# Refining a minibinder against Haloarcula marismortui dihydrofolate reductase 1

Target, dihydrofolate reductase 1: MTMIPDTELVLVVAADENNVIGLDGGVPWHYPEDVRQYKNRIAGHPIILGRRTFESMKPIPDCYTVVLTSDDRRSADSETVEYATTPQIAVEAAARAGASGAFAGDSAGADSSPPVTYVIGGEAVYDLFLPFAGRVFLSRIHEHNEGDRYFPDLGAEWTELSREPHDGFDVIEYEQASPRPLDDL

Starting minibinder, 67 residues: MDKGNLGKMTEEEKFKFFLEYYDKIKELKEKVKKDPSLEQELDDLWFIIMYFFPPFVLEFKDELFNQ

Predicted starting complex, target first:
């Protein structure tokens, strides 16, 4: 029997003061500094994202990309992209990539922490994985926009660990003490 | 500058903004040939343009990704 390596799920998201995360396939704001910090955070890690989000982006450098889609006719056309038809398959694929060393991120040099898998959207993928995530990095965009995609309000089980202010947004790290076990996917 | 609200722009205004990034990417691709230390900035611009302008990136992906 093959043992599935441990991984911590961490959401990365930018949402404005109305919790908007999208409008017409993009975002209504323009804060390139947020995108730079987001890119740097996920680099060297496995990522999970939805098909619609993946189609608007090309393969993200330095990430092992797991695309969650119900369409079972898809197959990978890249060594760093894999399609998964269920959330459990997606997490298993990401965890294996994180265990490989090439995508272990900072935990390859750190003591004892499991490798991090980032969940980067969209709306349905965030809703699916939020109960299972140990942390959320939320860029709170200091704007109030109309949108067509949203991030849910974080409940009281989420505690703010840190807040890094920037011009026009804050990067906020949240954690929850008891995420649902990944076996429940 | 960088604080423009894309949600309040017309498609023409967004396209002009996209073209500023597109031109910068083309220029930087040439500079990287002489100075590889600029590769990180080029990678950042690719990621930024894909993040903010997905419809235009999809329309021009052959020019952007294939030299």
């Amino acid at each position: 029997m093959t043992m599935i390596p441990d991984t911590e799920l961490v959401l990365v998201v930018a949402a404005d003061e109305n919790n908007v995360i999208g409008l017409d396939g993009g975002v209504p704001w323009h804060y390139p500094e947020d995108v730079r910090q987001y890119k740097n955070r996920i680099a060297g890690h496995p990522i999970i994202l939805g098909r619609r989000t993946f189609e608007s982006m090309k393969p993200i450098p330095d990430c092992y990309t797991v695309v969650l889609t119900s369409d079972d006719r898809r197959s990978a056309d890249s060594e760093t992209v894999e399609y998964a038809t269920t959330p459990q398959i997606a997490v298993e694929a990401a965890a294996r990539a994180g265990a490989s060393g090439a995508f272990a991120g900072d935990s390859a040099g750190a003591d004892s922490s499991p490798p991090v898998t980032y969940v980067i959207g969209g709306e349905a993928v965030y809703d699916l994985f939020l109960p299972f995530a140990g942390r959320v990095f939320l860029s709170r965009i200091h704007e109030h926009n109309e949108g067509d995609r949203y991030f849910p309000d974080l409940g009281a089980e989420w505690t703010e660990l840190s807040r890094e202010p920037h011009d026009g947004f804050d990067v906020i790290e949240y954690e929850q003490a008891s995420p649902r076990p990944l076996d429940d996917l | 500058m960088d604080k423009g609200n894309l949600g309040k722009m017309t498609e023409e205004e967004k396209f002009k903004f996209f073209l500023e990034y597109y031109d910068k990417i083309k220029e930087l691709k040439e500079k990287v040939k002489k100075d590889p230390s600029l590769e990180q900035e080029l990678d950042d611009l690719w990621f930024i343009i894909m993040y903010f302008f997905p419809p235009f990136v999809l329309e021009f992906k052959d020019e952007l990704f294939n030299q």

The site comprised the target's D24–Y31 loop, the following helix bearing P32, V35, R36, Y38 and K39, and its E55–I60 stretch, with E143 and D167 at one edge. The binder laid its N-terminal loop along the target loop, set the hydrophobic face of helix 2 around target V35, and brought helix 3 beside target S56 and K58.

All structures and outcomes here were computed, and none was checked by experiment. Each step altered the working design, the best binder up to that point.

## Helix 2 and the N-terminal loop

Step 1 made the substitutions D2Q/D43E/D44N/Y51L. Binder Y51 had rested against target V27, V35 and Y38, and D44 had formed salt bridges with target R36 and K39, while binder D2 and D43 were peripheral. The set was predicted to be deleterious and was dropped. L51 reached only target V35, and N44 hydrogen-bonded to target K39. Reduced packing and the loss of D44's charge may have outweighed E43's new salt bridge to that lysine.

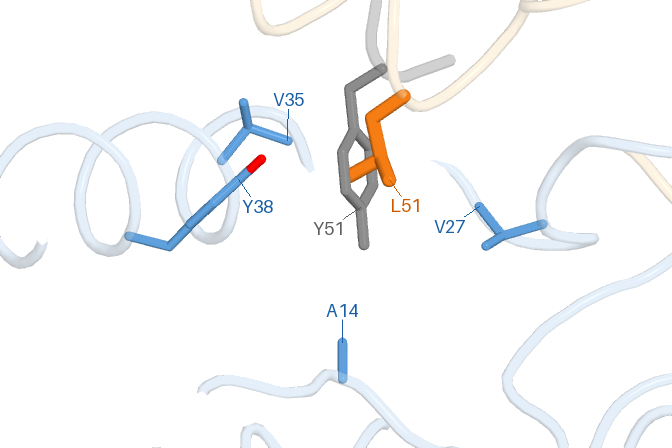
Y51L, with the old side chain in gray, the new one in orange, and target V27, V35 and Y38 in blue. Only one of the repeated predictions is pictured each time, with dashes for its possible hydrogen bonds; only those that persist from model to model count as bonds in the text.

Step 2, D2K/F47M, changed the peripheral aspartate and a phenylalanine lying among target V35, Y38, K39, M57 and I60. The predicted effect was neutral, so the working design stood. K2 found no lasting partner, while M47 still met target Y38, K39 and I60, suggesting that a flexible hydrophobic chain could do much of the ring's job.

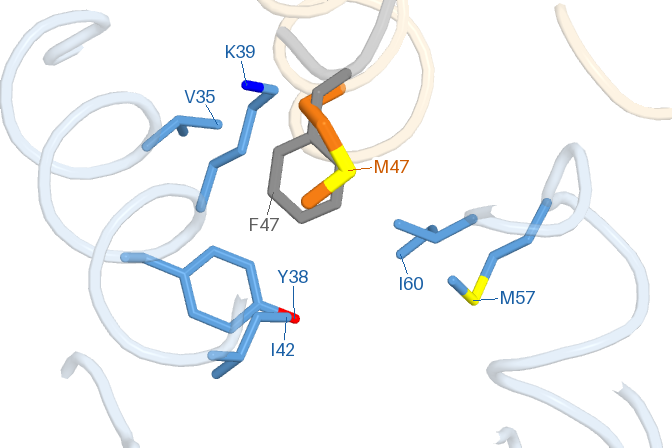
F47M among target V35, Y38, K39, M57 and I60.

In step 3, K3N/N5K replaced a lysine that grazed target H30 and an asparagine hydrogen-bonded to target E143 and N145. By the model, binding was about as likely as before, and neither was kept. N3 lay against target Y31 and K5 formed a salt bridge with target E143, but slimmer packing by binder F47 and M50 may have offset these gains.

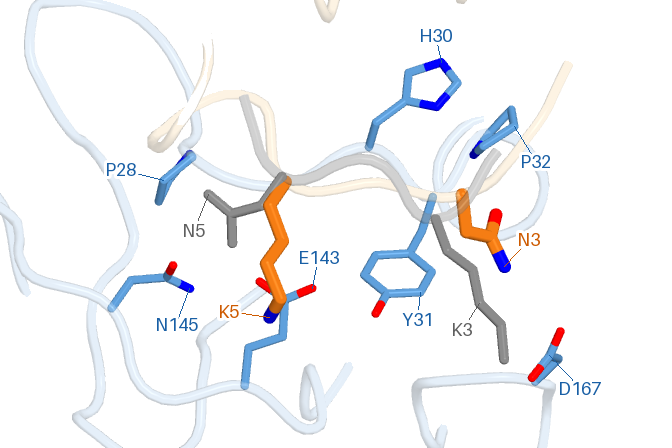
K3N/N5K near target Y31, E143, N145 and D167.

## The hydrophobic center and its flanks

Step 4 introduced I48E/I49R/L58I/F60R. Binder I48 had nestled against target P32, V35 and R36, L58 had brushed target E55, and the other two had no steady target partner. The combination was predicted to be strongly deleterious and was discarded. No reliable bound arrangement emerged. Placing a charge against a hydrophobic patch at position 48 was a plausible cause, although the arginines might also have disturbed the binder's fold.

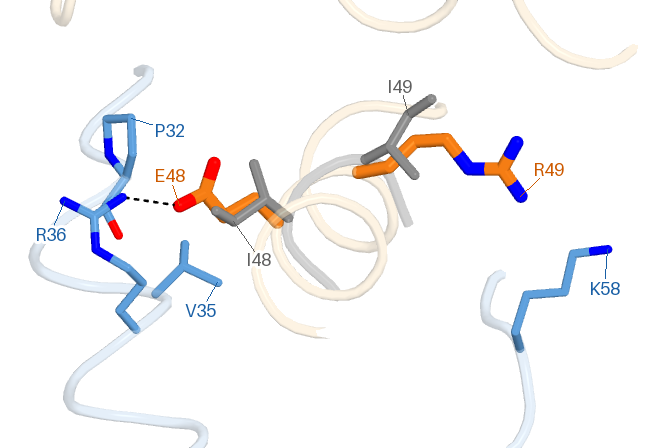
I48E/I49R with target P32, V35, R36 and K58.

Step 5, K3N/F65Y, altered residues in glancing contact with target H30 and K58, respectively. The model made this variant more likely to bind, and it became the working design. N3 met target Y31 and hydrogen-bonded to target D167, Y65 bonded to the backbone of target K58, and binder G4 gained a backbone bond with target H30. Polar anchoring at the edges probably helped, but neither substitution was tested alone.

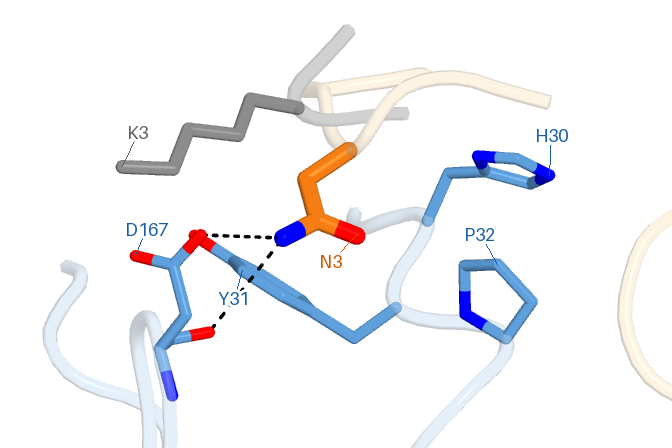
K3N beside target H30, Y31, P32 and D167.

Step 6 applied D2G/G4K/I48L/Y51N. Binder D2 and G4 had held target H30 through their backbones, I48 had touched target P32 and V35, and Y51 had covered target V27, V35 and Y38. Predicted to be beneficial, all four were carried forward. The backbone bonds persisted, L48 also reached target R36, and N51 stayed against target V35 and Y38 while hydrogen-bonding to the latter. Helix 3 gained packing too. The amide's hydrogen bond, unavailable to leucine in step 1, may have compensated for removing the ring, though the credit could not be divided.

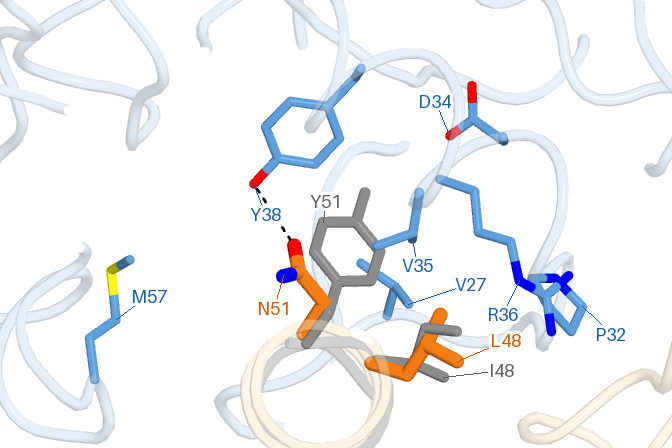
I48L/Y51N facing target P32, V35, R36 and Y38.

## Around target H30

Step 7 was K4G/L6F/F17L/L58D. Binder L6 had lain along target P28, W29 and H30, with a backbone bond to the proline. K4 and F17 had engaged target H30, and L58 target E55. The variant was much less likely to bind, by the model, and was set aside. F6 kept the packing but lost the backbone bond, and the loop's bonds to target H30 and D167 disappeared as G4 turned to target Y31 and E143. The larger ring may have displaced the loop. D58 lost contact, perhaps repelled by target E55.

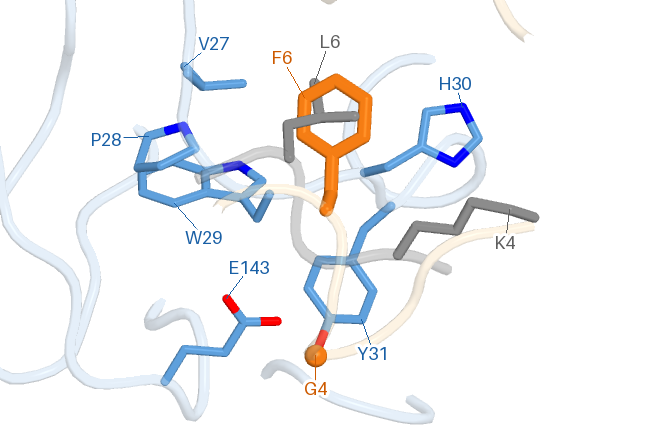
K4G/L6F alongside target P28, W29, H30, Y31 and E143.

Step 8, Y21L/F52M, exchanged two aromatics. Y21 had leaned on and hydrogen-bonded to target H30, while F52 had spanned target V27, W29, H30, Y31, P32 and V35. The prediction was strongly deleterious, and the pair was rejected. The binder could no longer be placed with confidence, suggesting that one or both rings had been needed to seat it against the target loop.

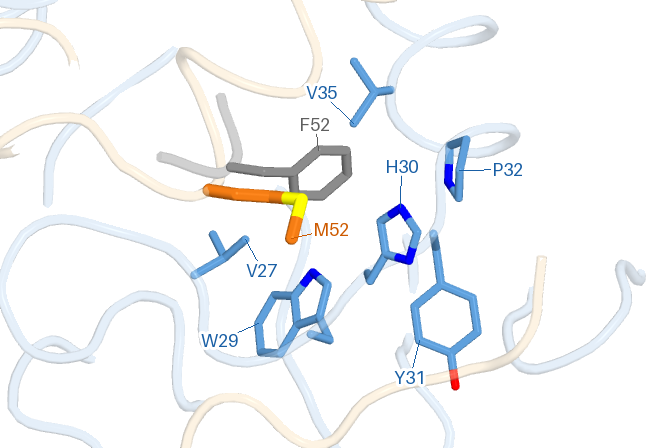
F52M with target V27, W29, H30, Y31, P32 and V35.

In step 9, G2E/K4G/I49L/Y65F changed two backbone partners of target H30, the noncontacting I49, and a tyrosine that touched and bonded to target K58. It was predicted to be neutral and was not adopted. E2 and G4 preserved the backbone bonds, which apparently depended little on the side chains. F65 let go of target K58, hinting that this contact was dispensable.

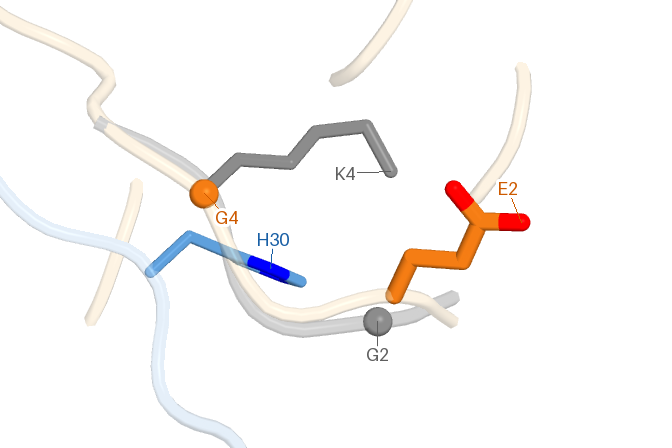
G2E/K4G next to target H30.

## The charged rim at target E143 and K58

Step 10 brought N5H/W46E. Binder N5 had hydrogen-bonded to target E143 and N145, and W46 had rested on target K58. The pair was predicted to be slightly beneficial and entered the working design. H5 retained target E143 but not N145, while E46 kept the contact with target K58 and added a salt bridge. That charge pairing may explain the small gain, although H5 came with it and binder Y65 lost its hydrogen bond.

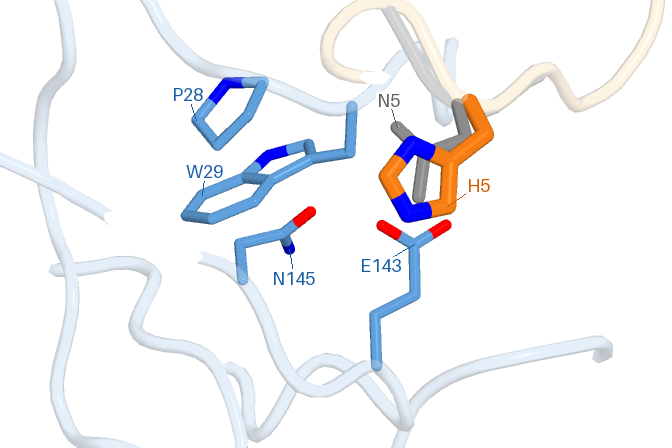
N5H near target P28, W29, E143 and N145.

Step 11, H5K/F17I, replaced the histidine bonded to target E143 and a ring touching target H30. The modelled likelihood of binding hardly moved, leaving the working design unchanged. K5 touched target E143 without a hydrogen bond, and I17 lost target H30. Binder M1 and K4 now lay against that histidine, possibly compensating.

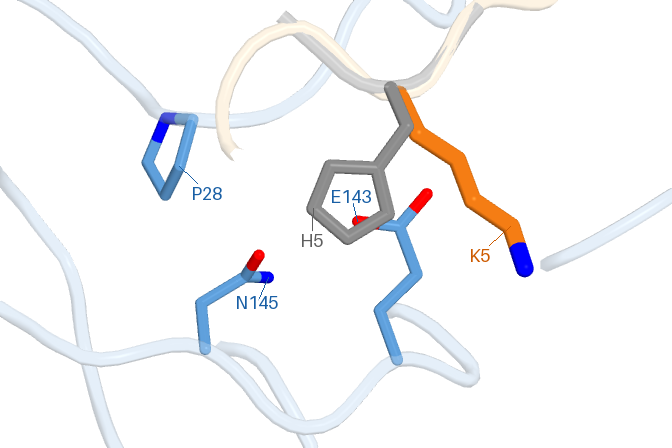
H5K with target P28, E143 and N145.

## Along helices 2 and 3

Step 12 made E39Q/L64I at binder positions with no persistent target contact. The result was neutral in the prediction, and neither was retained. The new residues likewise found no partner, as might be expected of conservative changes outside the interface.

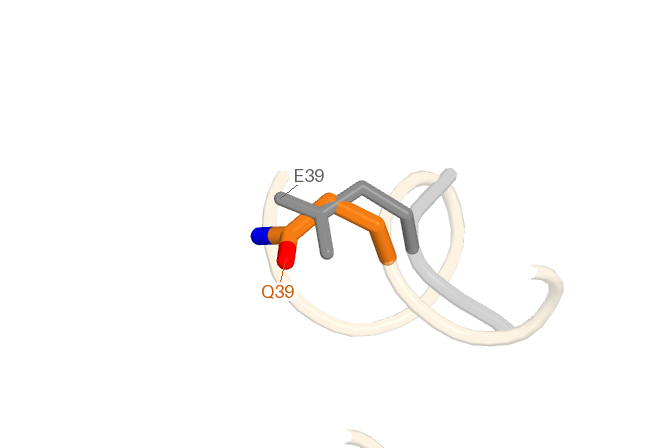
E39Q, with no target residue near enough to be drawn.

Step 13 combined H5K/M50Q. H5 had bonded to target E143, and M50 had sat against target M57 and I60. Binding was predicted to be about equally likely, so the working design remained. K5 again kept only packing. Q50 gave up target I60 but held target M57 and bonded to the backbone of target K58, plausibly an even trade.

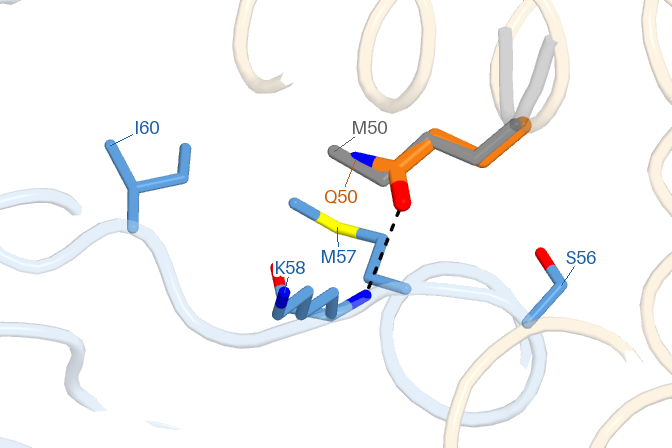
M50Q beside target S56, M57, K58 and I60.

Step 14 introduced L6Y/F47D/L48D/V57T. Binder L6 had lined the target's P28–H30 segment, F47 and L48 had covered the target helix around V35, and V57 had touched target S56. The set was predicted to be strongly deleterious and was not kept. D47 and D48 formed salt bridges with target K39 and R36, respectively, but these probably could not repay the lost hydrophobic packing. Y6, like F6 earlier, lacked the backbone bond to target P28, and T57 lost contact.

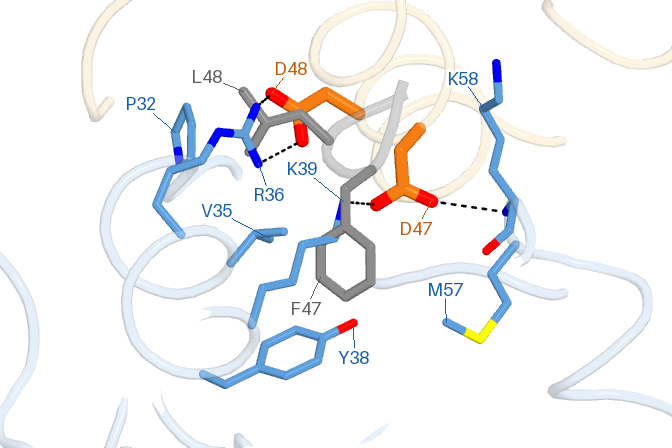
F47D/L48D amid target V35, R36, Y38, K39 and K58.

## What the target wants from a binder

The best design came from step 10 and carried D2G/K3N/G4K/N5H/W46E/I48L/Y51N/F65Y. By the model, it was far more likely to bind than the start, with a confidently predicted interface.

Final sequence: MGNKHLGKMTEEEKFKFFLEYYDKIKELKEKVKKDPSLEQELDDLEFLIMNFFPPFVLEFKDELYNQ

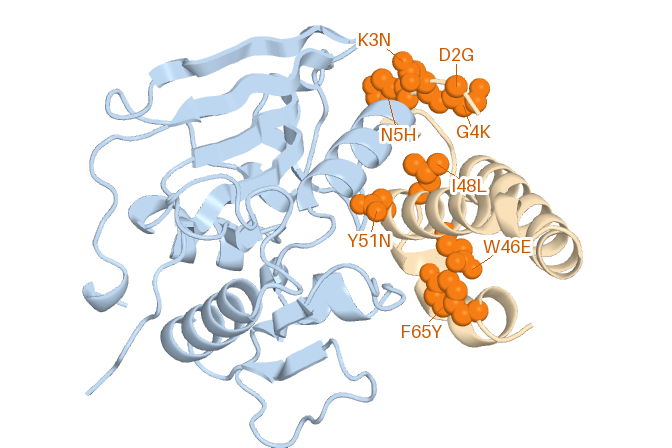
The final complex, with the target in pale blue, the binder in pale orange, and side chains that differ from the start as orange spheres.

The predictions favored a hydrophobic center on helix 2: phenylalanine or methionine at binder position 47, leucine or isoleucine at 48, and phenylalanine at 52, supported by binder Y21 against target H30. Asparagine at 51 suited this setting, hydrogen-bonding to target Y38.

In the binder's N-terminal loop, they favored backbone bonds to target P28 and H30, leucine at 6, and polar residues at 3 and 5 facing target D167 and E143. Positions 2 and 4 accepted varied side chains. At the rim, the favored design paired acidic binder residues 44 and 46 with target K39 and K58.

The changes to avoid, each seen only in combination, were acids at binder positions 47, 48 or 58, aromatic rings at 6, and the joint loss of the rings at 21 and 52. Overall, the predictions favored charge pairing at the edge of the site, provided the hydrophobic center and the loop's backbone bonds stayed intact.